The nanobody covered a patch of a CoA-binding protein from Nitrososphaerota where an N-terminal helix, the C-terminal helix and several loops came together. This surface mixed charged side chains, exposed backbone and hydrophobic residues. All structures and outcomes described here were computed, and none was tested by experiment.

Target sequence: MNYFNIFSRSKNIAVIGLSKNRTKDSYRISQYMESSGYEITPINPTADFIMNKKAFSSLLDLPKNIVKNLDIVNIFRKSEHVLPIIKECIEIKKKYDNLNTIWMQIGIQNNNANTLVSETSLNLVMNKCIMIEHKKYLDSIN

Starting nanobody: QVQLVESGGGLVQVGGSLRLSCVVSGSIFELALVGWYRQAPGKRREMVADILADGREFYAGSVKGRFTISRDNAKKTSYLQMNNVKPEDTGVYYCRLRLAGVYWGQGTQVTVSS

Predicted structure:
Amino acid sequence: MNYFNIFSRSKNIAVIGLSKNRTKDSYRISQYMESSGYEITPINPTADFIMNKKAFSSLLDLPKNIVKNLDIVNIFRKSEHVLPIIKECIEIKKKYDNLNTIWMQIGIQNNNANTLVSETSLNLVMNKCIMIEHKKYLDSIN
Amino acid sequence: QVQLVESGGGLVQVGGSLRLSCVVSGSIFELALVGWYRQAPGKRREMVADILADGREFYAGSVKGRFTISRDNAKKTSYLQMNNVKPEDTGVYYCRLRLAGVYWGQGTQVTVSS
């Protein structure tokens, strides 16, 4: 049920670890979300463009007109590397207040992430595929 | 079935105003993101404005301050108020609905004449 509101009320998704390799899950899942009507911002320090969109090195490198309107940060980074990203999300939430969801992909969980977000209004989703959950949402509407 | 029917297009003088309407049937309109996109000859379809179910509005930089998107959930209708139109606003304007899926109208022509 929490995911239904997330999908219906969101537009802008920043994707951490979005690969330029079209065969990688991060690319295929982001392409699915774009085709479903979401705006994707790639975060990957190793590329200038991904999915024909400018890629940025980090969340903190995003221009104001993008970062102030983010709804979801979708993370495709190993579990041991997520905490710095969670901290960046918390700083963004404090400054702009629009960000509502941190979504860690399937196979990615970190118990300390719950502790970091516990005093915030951020939704933390762990070990879930955003595409799979969006397909369930699609089925629930139809 | 989801259907989107645009109206209100036509010829408008530079600096003039025009209001486009999009009536939506066959969906839960009040939960959807509704938007307007346009396509000029030889160009890709581009976003003009979006309005989310929670009322947040988004505009392309080229139209900000001149165009206003709105919605009437009771009438299942989205409006695009186009003020101070410019020649570069000429194109086919499409209504777009995003609920879980993405749906498009057939488009309505807007032509800005000098």
């Amino acid at each position: 049920m929490n995911y239904f509101n997330i999908f219906s009320r969101s537009k802008n998704i920043a994707v951490i670890g979005l690969s330029k390799n079209r065969t990688k899950d991060s690319y295929r899942i982001s392409q699915y979300m774009e085709s479903s009507g979401y705006e994707i911002t790639p975060i990957n320090p190793t590329a200038d463009f991904i999915m024909n969109k400018k890629a940025f090195s980090s969340l903190l490198d995003l221009p104001k007109n993008i970062v102030k309107n983010l709804d979801i940060v979708n993370i495709f980074r190993k579990s041991e590397h997520v905490l710095p990203i969670i901290k960046e999300c918390i700083e963004i939430k404090k400054k702009y207040d629009n960000l509502n969801t941190i979504w860690m992909q399937i196979g990615i969980q970190n118990n300390n992430a719950n502790t970091l977000v516990s005093e915030t209004s951020l939704n933390l989703v762990m070990n879930k595929c955003i595409m799979i959950e969006h397909k369930k949402y699609l089925d629930s509407i139809n | 079935q989801v259907q989107l029917v645009e109206s209100g297009g036509g010829l408008v003088q530079v600096g003039g105003s025009l209001r486009l309407s999009c009536v939506v049937s066959g969906s839960i309109f009040e939960l959807a993101l509704v938007g307007w996109y346009r396509q000029a000859p030889g160009k890709r379809r581009e976003m003009v404005a979006d309005i989310l179910a929670d009322g947040r509005e988004f505009y392309a930089g080229s139209v900000k301050g001149r165009f206003t998107i709105s919605r009437d959930n009771a009438k299942k209708t989205s409006y695009l108020q186009m003020n101070n139109v410019k020649p570069e606003d000429t194109g086919v304007y499409y209504c777009r609905l995003r609920l879980a899926g993405v749906y498009w109208g057939q488009g309505t022509q807007v032509t800005v004449s000098s």

Residues are numbered sequentially along each chain, without an antibody numbering scheme.

In the starting model, target Lys11 formed a salt bridge with binder Asp50 and lay against binder Leu33, Leu52 and Phe58. From CDR2, Arg56 reached target Arg9, Asp71 and Asn98. From CDR3, Arg98 hydrogen-bonded to the backbone of target Phe7 and Ser10 and rested on Ser36, Gly37 and Tyr38. Binder Leu99 and Ala100 met the target's C-terminal helix, and Val102 touched target Ser36.

## Variant 1: Ala100Tyr

The predicted outcome of Ala100Tyr, in CDR3, was a gain in binding. The alanine had packed against target Tyr137 and Leu138, whereas the tyrosine only grazed Leu138. Elsewhere, binder Leu31 gained contact with target Ile141 and binder Asp54 with target Arg9, while binder Val102 eased away from target Ser36.

Since the ring itself touched little, the benefit may have come from a shift in how the nanobody sat. This variant became the running best.

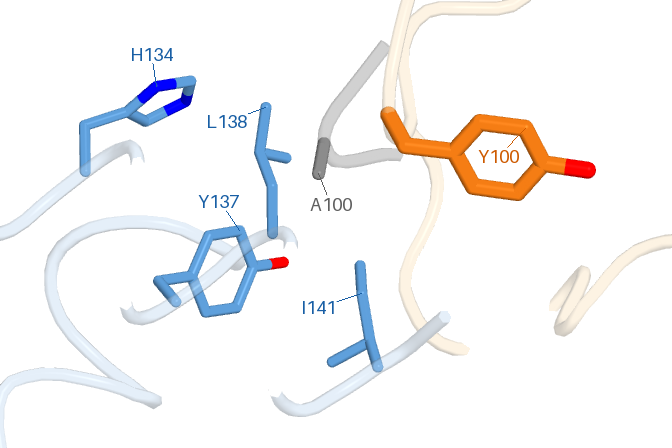
Ala100Tyr beside target His134, Tyr137, Leu138 and Ile141, with the old side chain in gray, the new one in orange and target residues in blue. Dashes in these pictures mark polar contacts in a single prediction; the discussion ignores those that don't recur across predictions.

## Variant 2: Arg56Tyr and Arg98Asn

Together, Arg56Tyr in CDR2 and Arg98Asn in CDR3 made the nanobody bind far worse in the prediction, and no reliable complex emerged. Binder Arg56 had formed a salt bridge with target Asp71 and hydrogen bonds to Asn98 and the Arg9 backbone. Binder Arg98 had bonded to the backbone of target Phe7 and Ser10.

Tyrosine lacks the charge for that salt bridge, and asparagine lacks arginine's reach. Either loss could have been responsible, and both swaps were discarded.

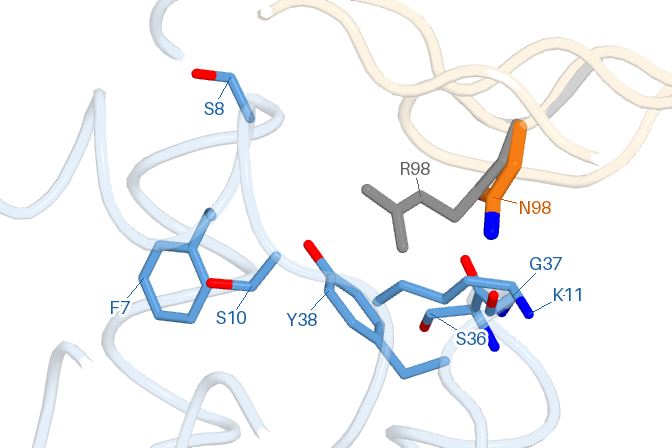
Arg98Asn, laid onto the earlier design's pose, near target Phe7, Ser10, Ser36, Gly37 and Tyr38.

## Variant 3: Leu33Arg and Arg98Gln

In silico, Leu33Arg in CDR1 with Arg98Gln in CDR3 sharply lowered affinity, leaving the binding position uncertain. The leucine had packed on target Lys11, so an arginine there would have set positive charges side by side.

Glutamine can donate hydrogen bonds, but it is neutral and shorter than arginine, and may not have reached the backbone of target Phe7 and Ser10. The effects could not be separated, and neither swap was kept.

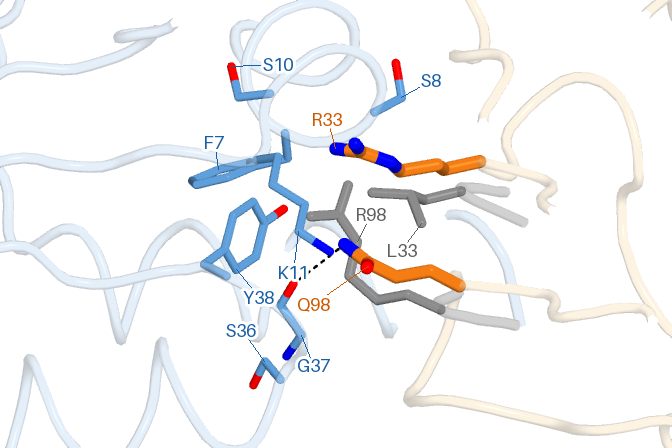
Arg98Gln and Leu33Arg near target Phe7, Ser10, Lys11, Ser36, Gly37 and Tyr38.

## Variant 4: Ala53Ser

In the model, Ala53Ser in CDR2 appeared to leave the nanobody no better or worse at binding. The alanine had only brushed target Ser8, and the serine formed a hydrogen bond to that residue's backbone.

Polar groups must give up bonds to water before they bond to each other, which may explain why the added contact brought no clear return. The running best kept its alanine.

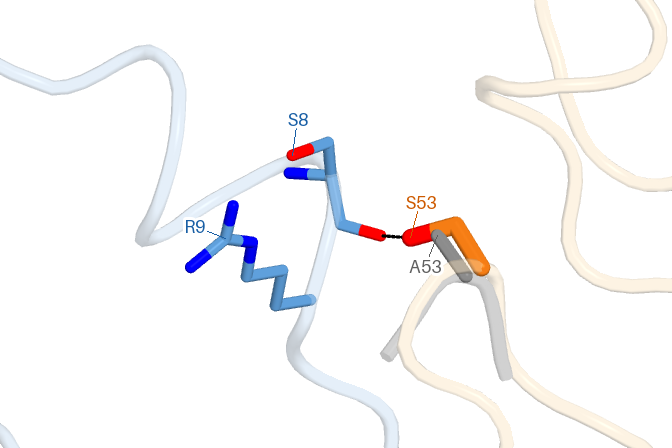
Ala53Ser beside target Ser8 and Arg9.

## Variant 5: Asp50Thr

The computed affinity of the Asp50Thr variant probably sank far below that of the running best, and the nanobody could not be placed with confidence. This CDR2 aspartate had formed a salt bridge with target Lys11.

Threonine is polar but uncharged, so the lysine presumably lost the counter-charge that helped it sit among the binder's hydrophobic side chains. Asp50 was retained.

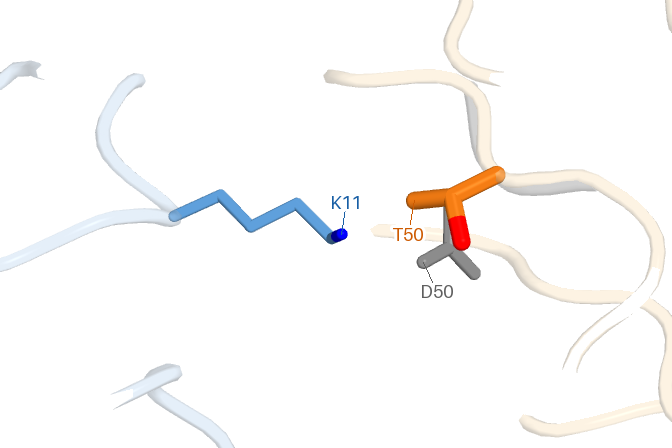
Asp50Thr, laid onto the earlier design's pose, beside target Lys11.

## Variant 6: Leu33Asp

The predicted result of Leu33Asp was a large loss of binding, with no dependable docking arrangement. The CDR1 leucine had rested against target Lys11.

Although lysine ends in a positive charge, most of its side chain is hydrocarbon. Position 33 probably supplied a nonpolar surface for it, something a short, charged aspartate could not do. The leucine stayed.

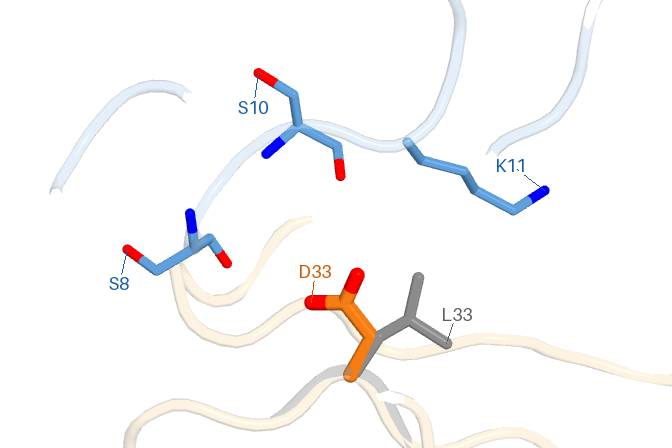
Leu33Asp, laid onto the earlier design's pose, near target Ser8, Ser10 and Lys11.

## Variant 7: Asp50Gly

Asp50Gly made the nanobody bind much worse by computation, again without a trustworthy complex. Glycine removed the entire side chain that had paired with target Lys11.

Threonine and glycine differ in size and polarity, but both lack a negative charge. Their similar outcomes pointed to the salt bridge as the main contribution of position 50, and the swap was dropped.

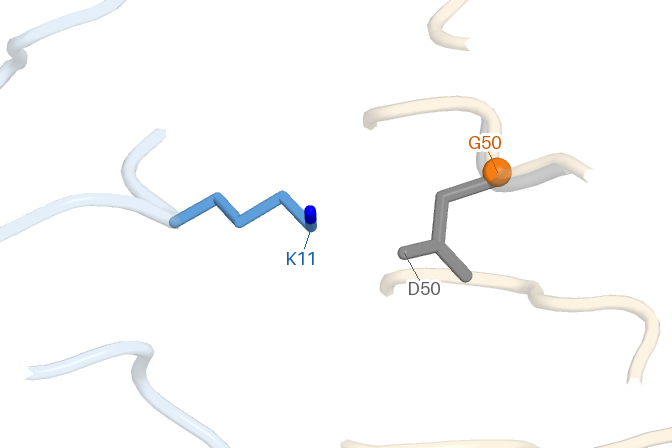
Asp50Gly, laid onto the earlier design's pose, beside target Lys11.

## Variant 8: Arg96His

In silico, Arg96His in CDR3 lowered affinity steeply, and the model settled on no convincing position. The arginine had made only a glancing contact with target Gly37, too little to explain so large an effect.

It may have supported the shape of CDR3 or supplied a useful charge, roles that a shorter, mostly neutral histidine would fill poorly. Arg96 remained in the running best.

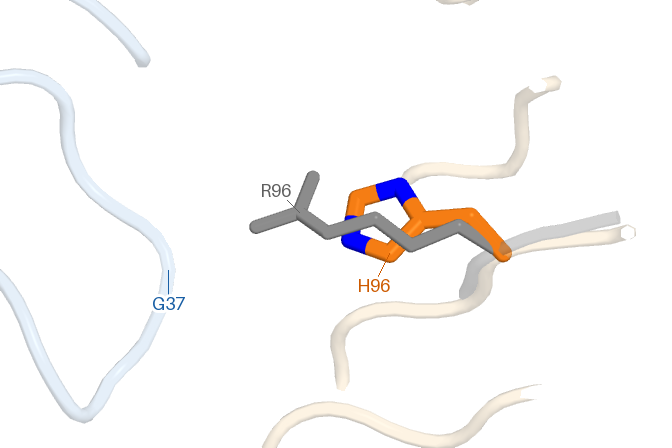
Arg96His beside target Gly37.

## Variant 9: Asp54Asn and Phe58Asp

In the model, the CDR2 swaps Asp54Asn and Phe58Asp appeared to leave the nanobody better at binding. Position 54 packed on target Arg9 both before and after. Phe58 had lain against target Lys11 and Asn69, whereas Asp58 formed a salt bridge with Lys11. Binder Leu52 also gained contact with target Arg9, while binder Arg56 lost its hydrogen bond to that residue's backbone.

Extra negative charge near the lysine was a plausible source of the gain, although neither swap was tested alone. Both entered the running best.

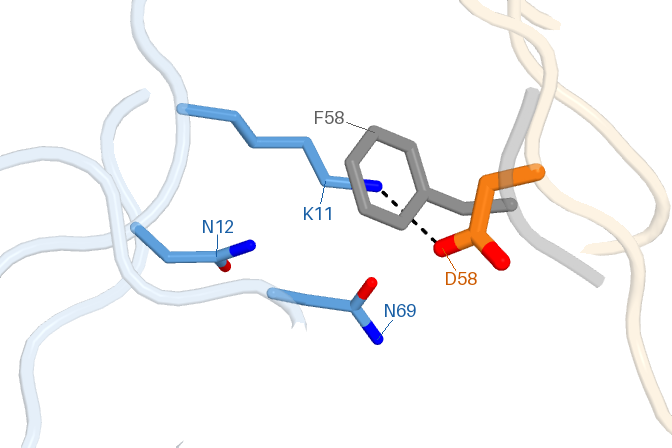
Phe58Asp near target Lys11, Asn12 and Asn69.

## Variant 10: Leu33Trp and Arg56His

With Leu33Trp and Arg56His, predicted affinity probably fell well short of the running best, and no credible complex was found. Tryptophan kept position 33 hydrophobic but may have been too bulky for the space beside target Lys11.

Histidine at 56 was unlikely to preserve the arginine's salt bridge to target Asp71 or its reach to Asn98. Either swap could have done the damage, and both were set aside.

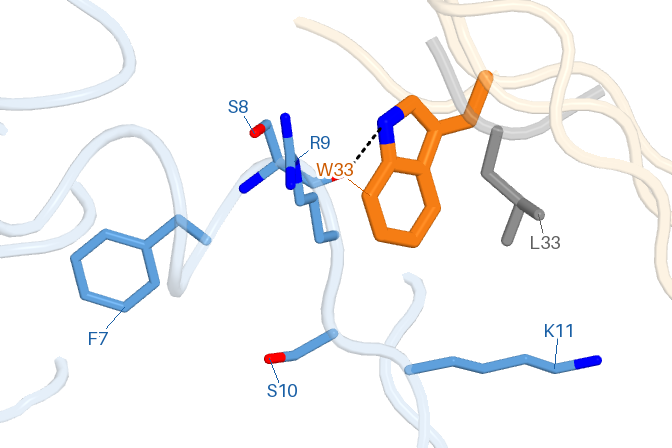
Leu33Trp near target Phe7, Ser8, Arg9, Ser10 and Lys11.

## Variant 11: Val102Gly

The computed outcome of Val102Gly, in CDR3, was a severe loss of binding, with the nanobody's placement unresolved. The valine had only skimmed target Ser35, Ser36 and Gly37, so its contacts offered little explanation.

A branched valine restricts the backbone, whereas glycine frees it, and the swap may have loosened the loop carrying binder Arg98. Val102 was kept.

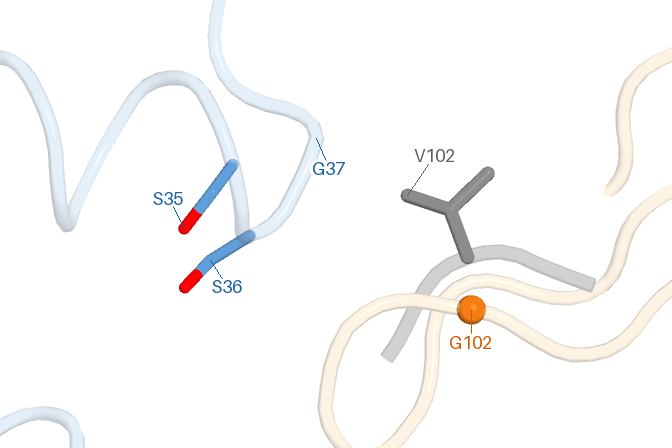
Val102Gly near target Ser35, Ser36 and Gly37.

## Variant 12: Tyr100Asp

Tyr100Asp made the nanobody bind worse in the prediction. In the running best, the tyrosine had by now settled against target Ile141 and Asn142, with a hydrogen bond to the Ile141 backbone. Aspartate lost those contacts and made only faint contact with target Leu138.

A short, charged side chain probably suited this partly hydrophobic helix end less well than a broad ring. The tyrosine was retained.

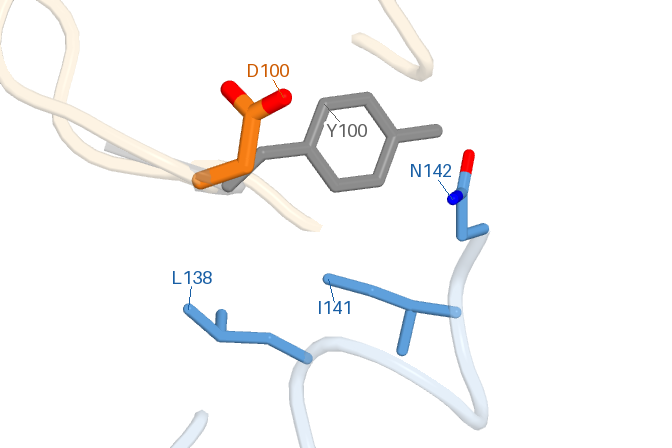
Tyr100Asp near target Leu138, Ile141 and Asn142.

## Variant 13: Arg98Asn and Tyr100Phe

In silico, Arg98Asn with Tyr100Phe greatly reduced affinity and gave no well-defined complex. Phenylalanine preserved the ring that had packed on target Ile141 and Asn142 but lacked the hydroxyl. Asparagine again replaced the long arginine that had bonded to the backbone of target Phe7 and Ser10.

The change at 98 was the more drastic and the likelier cause, but the value of the hydroxyl remained unknown. Neither swap went forward.

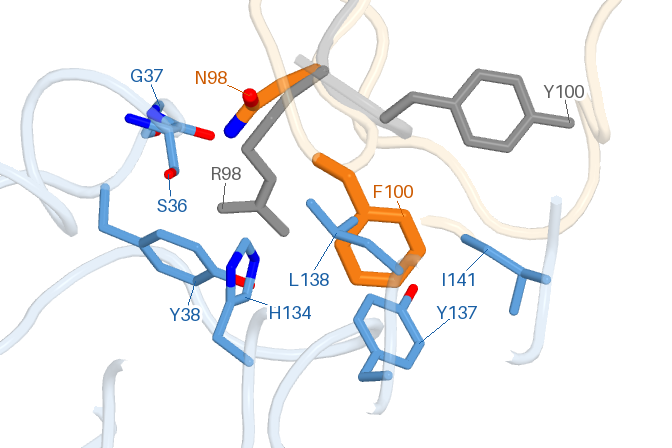
Arg98Asn and Tyr100Phe, laid onto the earlier design's pose, near target Ser36, Gly37, Tyr38, Tyr137, Leu138 and Ile141.

## Variant 14: Ala53Gly

In the model, Ala53Gly appeared to improve the nanobody's binding. The alanine had lightly touched target Ser8, and the glycine made no lasting contact, so the contacts did not account for the gain.

Glycine may have let CDR2 adopt a more comfortable backbone shape, which would also fit the lack of benefit from serine. Gly53 joined the running best.

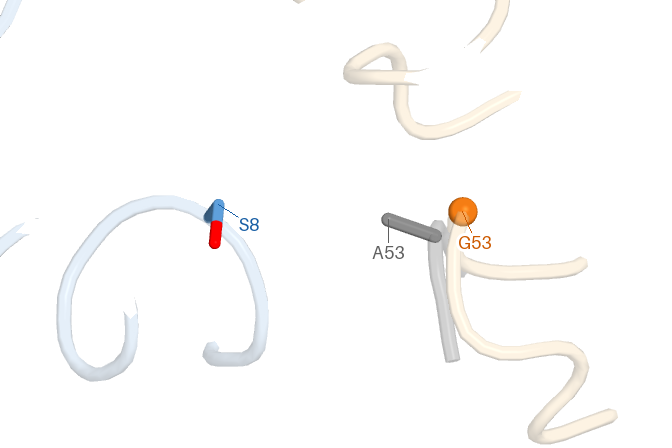
Ala53Gly beside target Ser8.

## Variant 15: Leu31Tyr and Leu99Thr

With Leu31Tyr in CDR1 and Leu99Thr in CDR3, predicted affinity probably rose above that of the running best. Leu31 had packed on target Phe4 and Ile141, while Tyr31 packed on Phe4 alone. Leu99 had rested on target Ile141, which the smaller threonine only brushed, along with Leu138.

An aromatic partner may have suited Phe4, or threonine may have relieved crowding at the C-terminal helix. The contacts did not settle the matter, and the swaps were carried forward together.

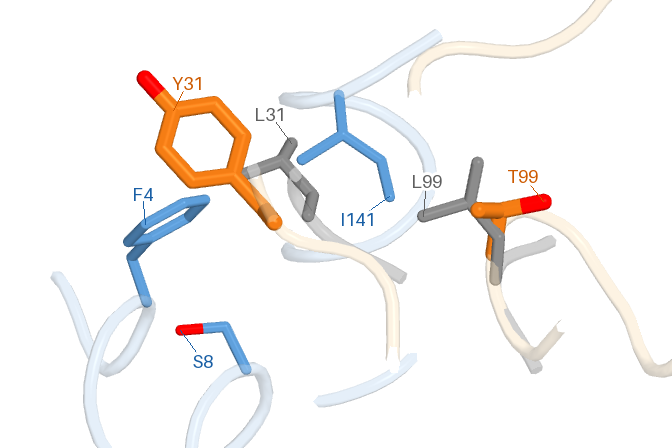
Leu31Tyr and Leu99Thr near target Phe4, Ser8 and Ile141.

## Variant 16: Asn54Lys and Arg98Val

The predicted effect of Asn54Lys with Arg98Val was a heavy loss of binding, and no reliable docking position remained. Asn54 had packed on target Arg9, which could have repelled a lysine.

Valine's side chain could neither bond to the backbone of target Phe7 and Ser10 nor easily cover Ser36, Gly37 and Tyr38. Every variant lacking Arg98 had fared very poorly, though each carried another swap as well. This pair was discarded.

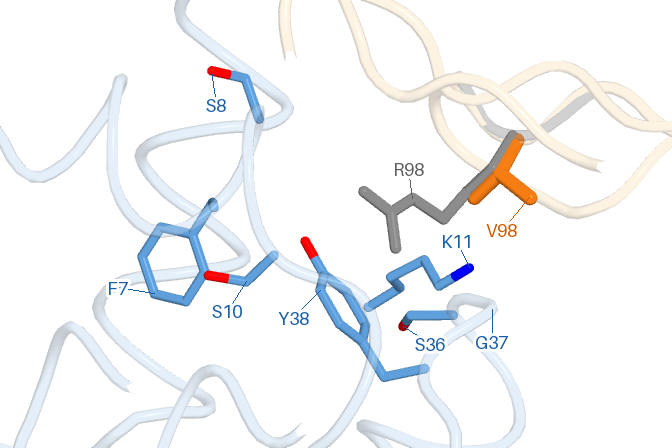
Arg98Val, laid onto the earlier design's pose, near target Phe7, Ser10, Ser36, Gly37 and Tyr38.

## Variant 17: Arg56Tyr and Arg96Val

By computation, Arg56Tyr and Arg96Val made the nanobody bind far worse and left its position in doubt. Binder Arg56 had engaged target Asp71 and Asn98, and binder Arg96 had by this stage formed a hydrogen bond to the backbone of target Gly37.

Tyrosine could not reproduce the salt bridge, and valine had no side-chain donor. The earlier Arg96His result suggested that losing Arg96 might alone have been enough. The running best was unchanged.

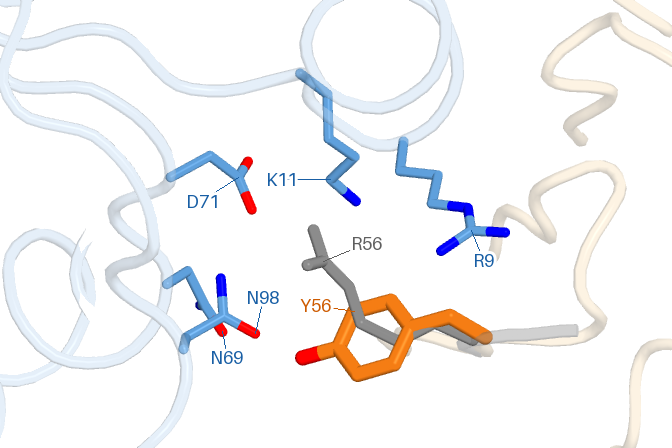
Arg56Tyr, laid onto the earlier design's pose, near target Arg9, Lys11, Asn69, Asp71 and Asn98.

## The final design

The best design overall was variant 15, which carried Leu31Tyr, Ala53Gly, Asp54Asn, Phe58Asp, Leu99Thr and Ala100Tyr. It was predicted to bind far better than the starting nanobody, with a confidently modelled interface.

Final nanobody: QVQLVESGGGLVQVGGSLRLSCVVSGSIFEYALVGWYRQAPGKRREMVADILGNGREDYAGSVKGRFTISRDNAKKTSYLQMNNVKPEDTGVYYCRLRTYGVYWGQGTQVTVSS

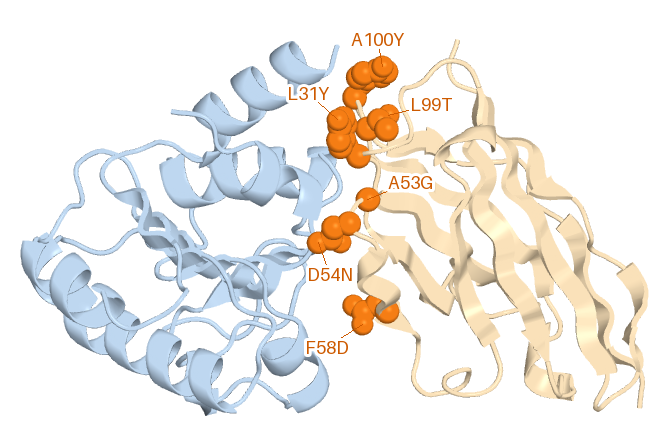
The final complex, with the target in pale blue, the binder in pale orange and the side chains that differ from the start as orange spheres.

## What the target wanted

The predictions favored a binder that met target Lys11 with both negative charge and nonpolar packing: aspartate at 50, leucine at 33 and, as part of a paired swap, aspartate at 58. They also favored long, positive hydrogen-bond donors, with Arg96 at the backbone of target Gly37, Arg98 at that of Phe7 and Ser10, and Arg56 at Asp71 and Asn98. Of these arginines, only Arg96 was replaced on its own.

Around this core, the preferred model placed Tyr100 and Ile28 against target Ile141, Tyr31 against Phe4, and Leu52 and Asn54 against Arg9. Glycine suited position 53, whereas position 102 did far better with valine.

The predictions argued against removing the charge at 50, putting aspartate at 33 or 100, or replacing the interface arginines. They also warned against judging a residue dispensable because its contacts were light, as those of Arg96 and Val102 had been.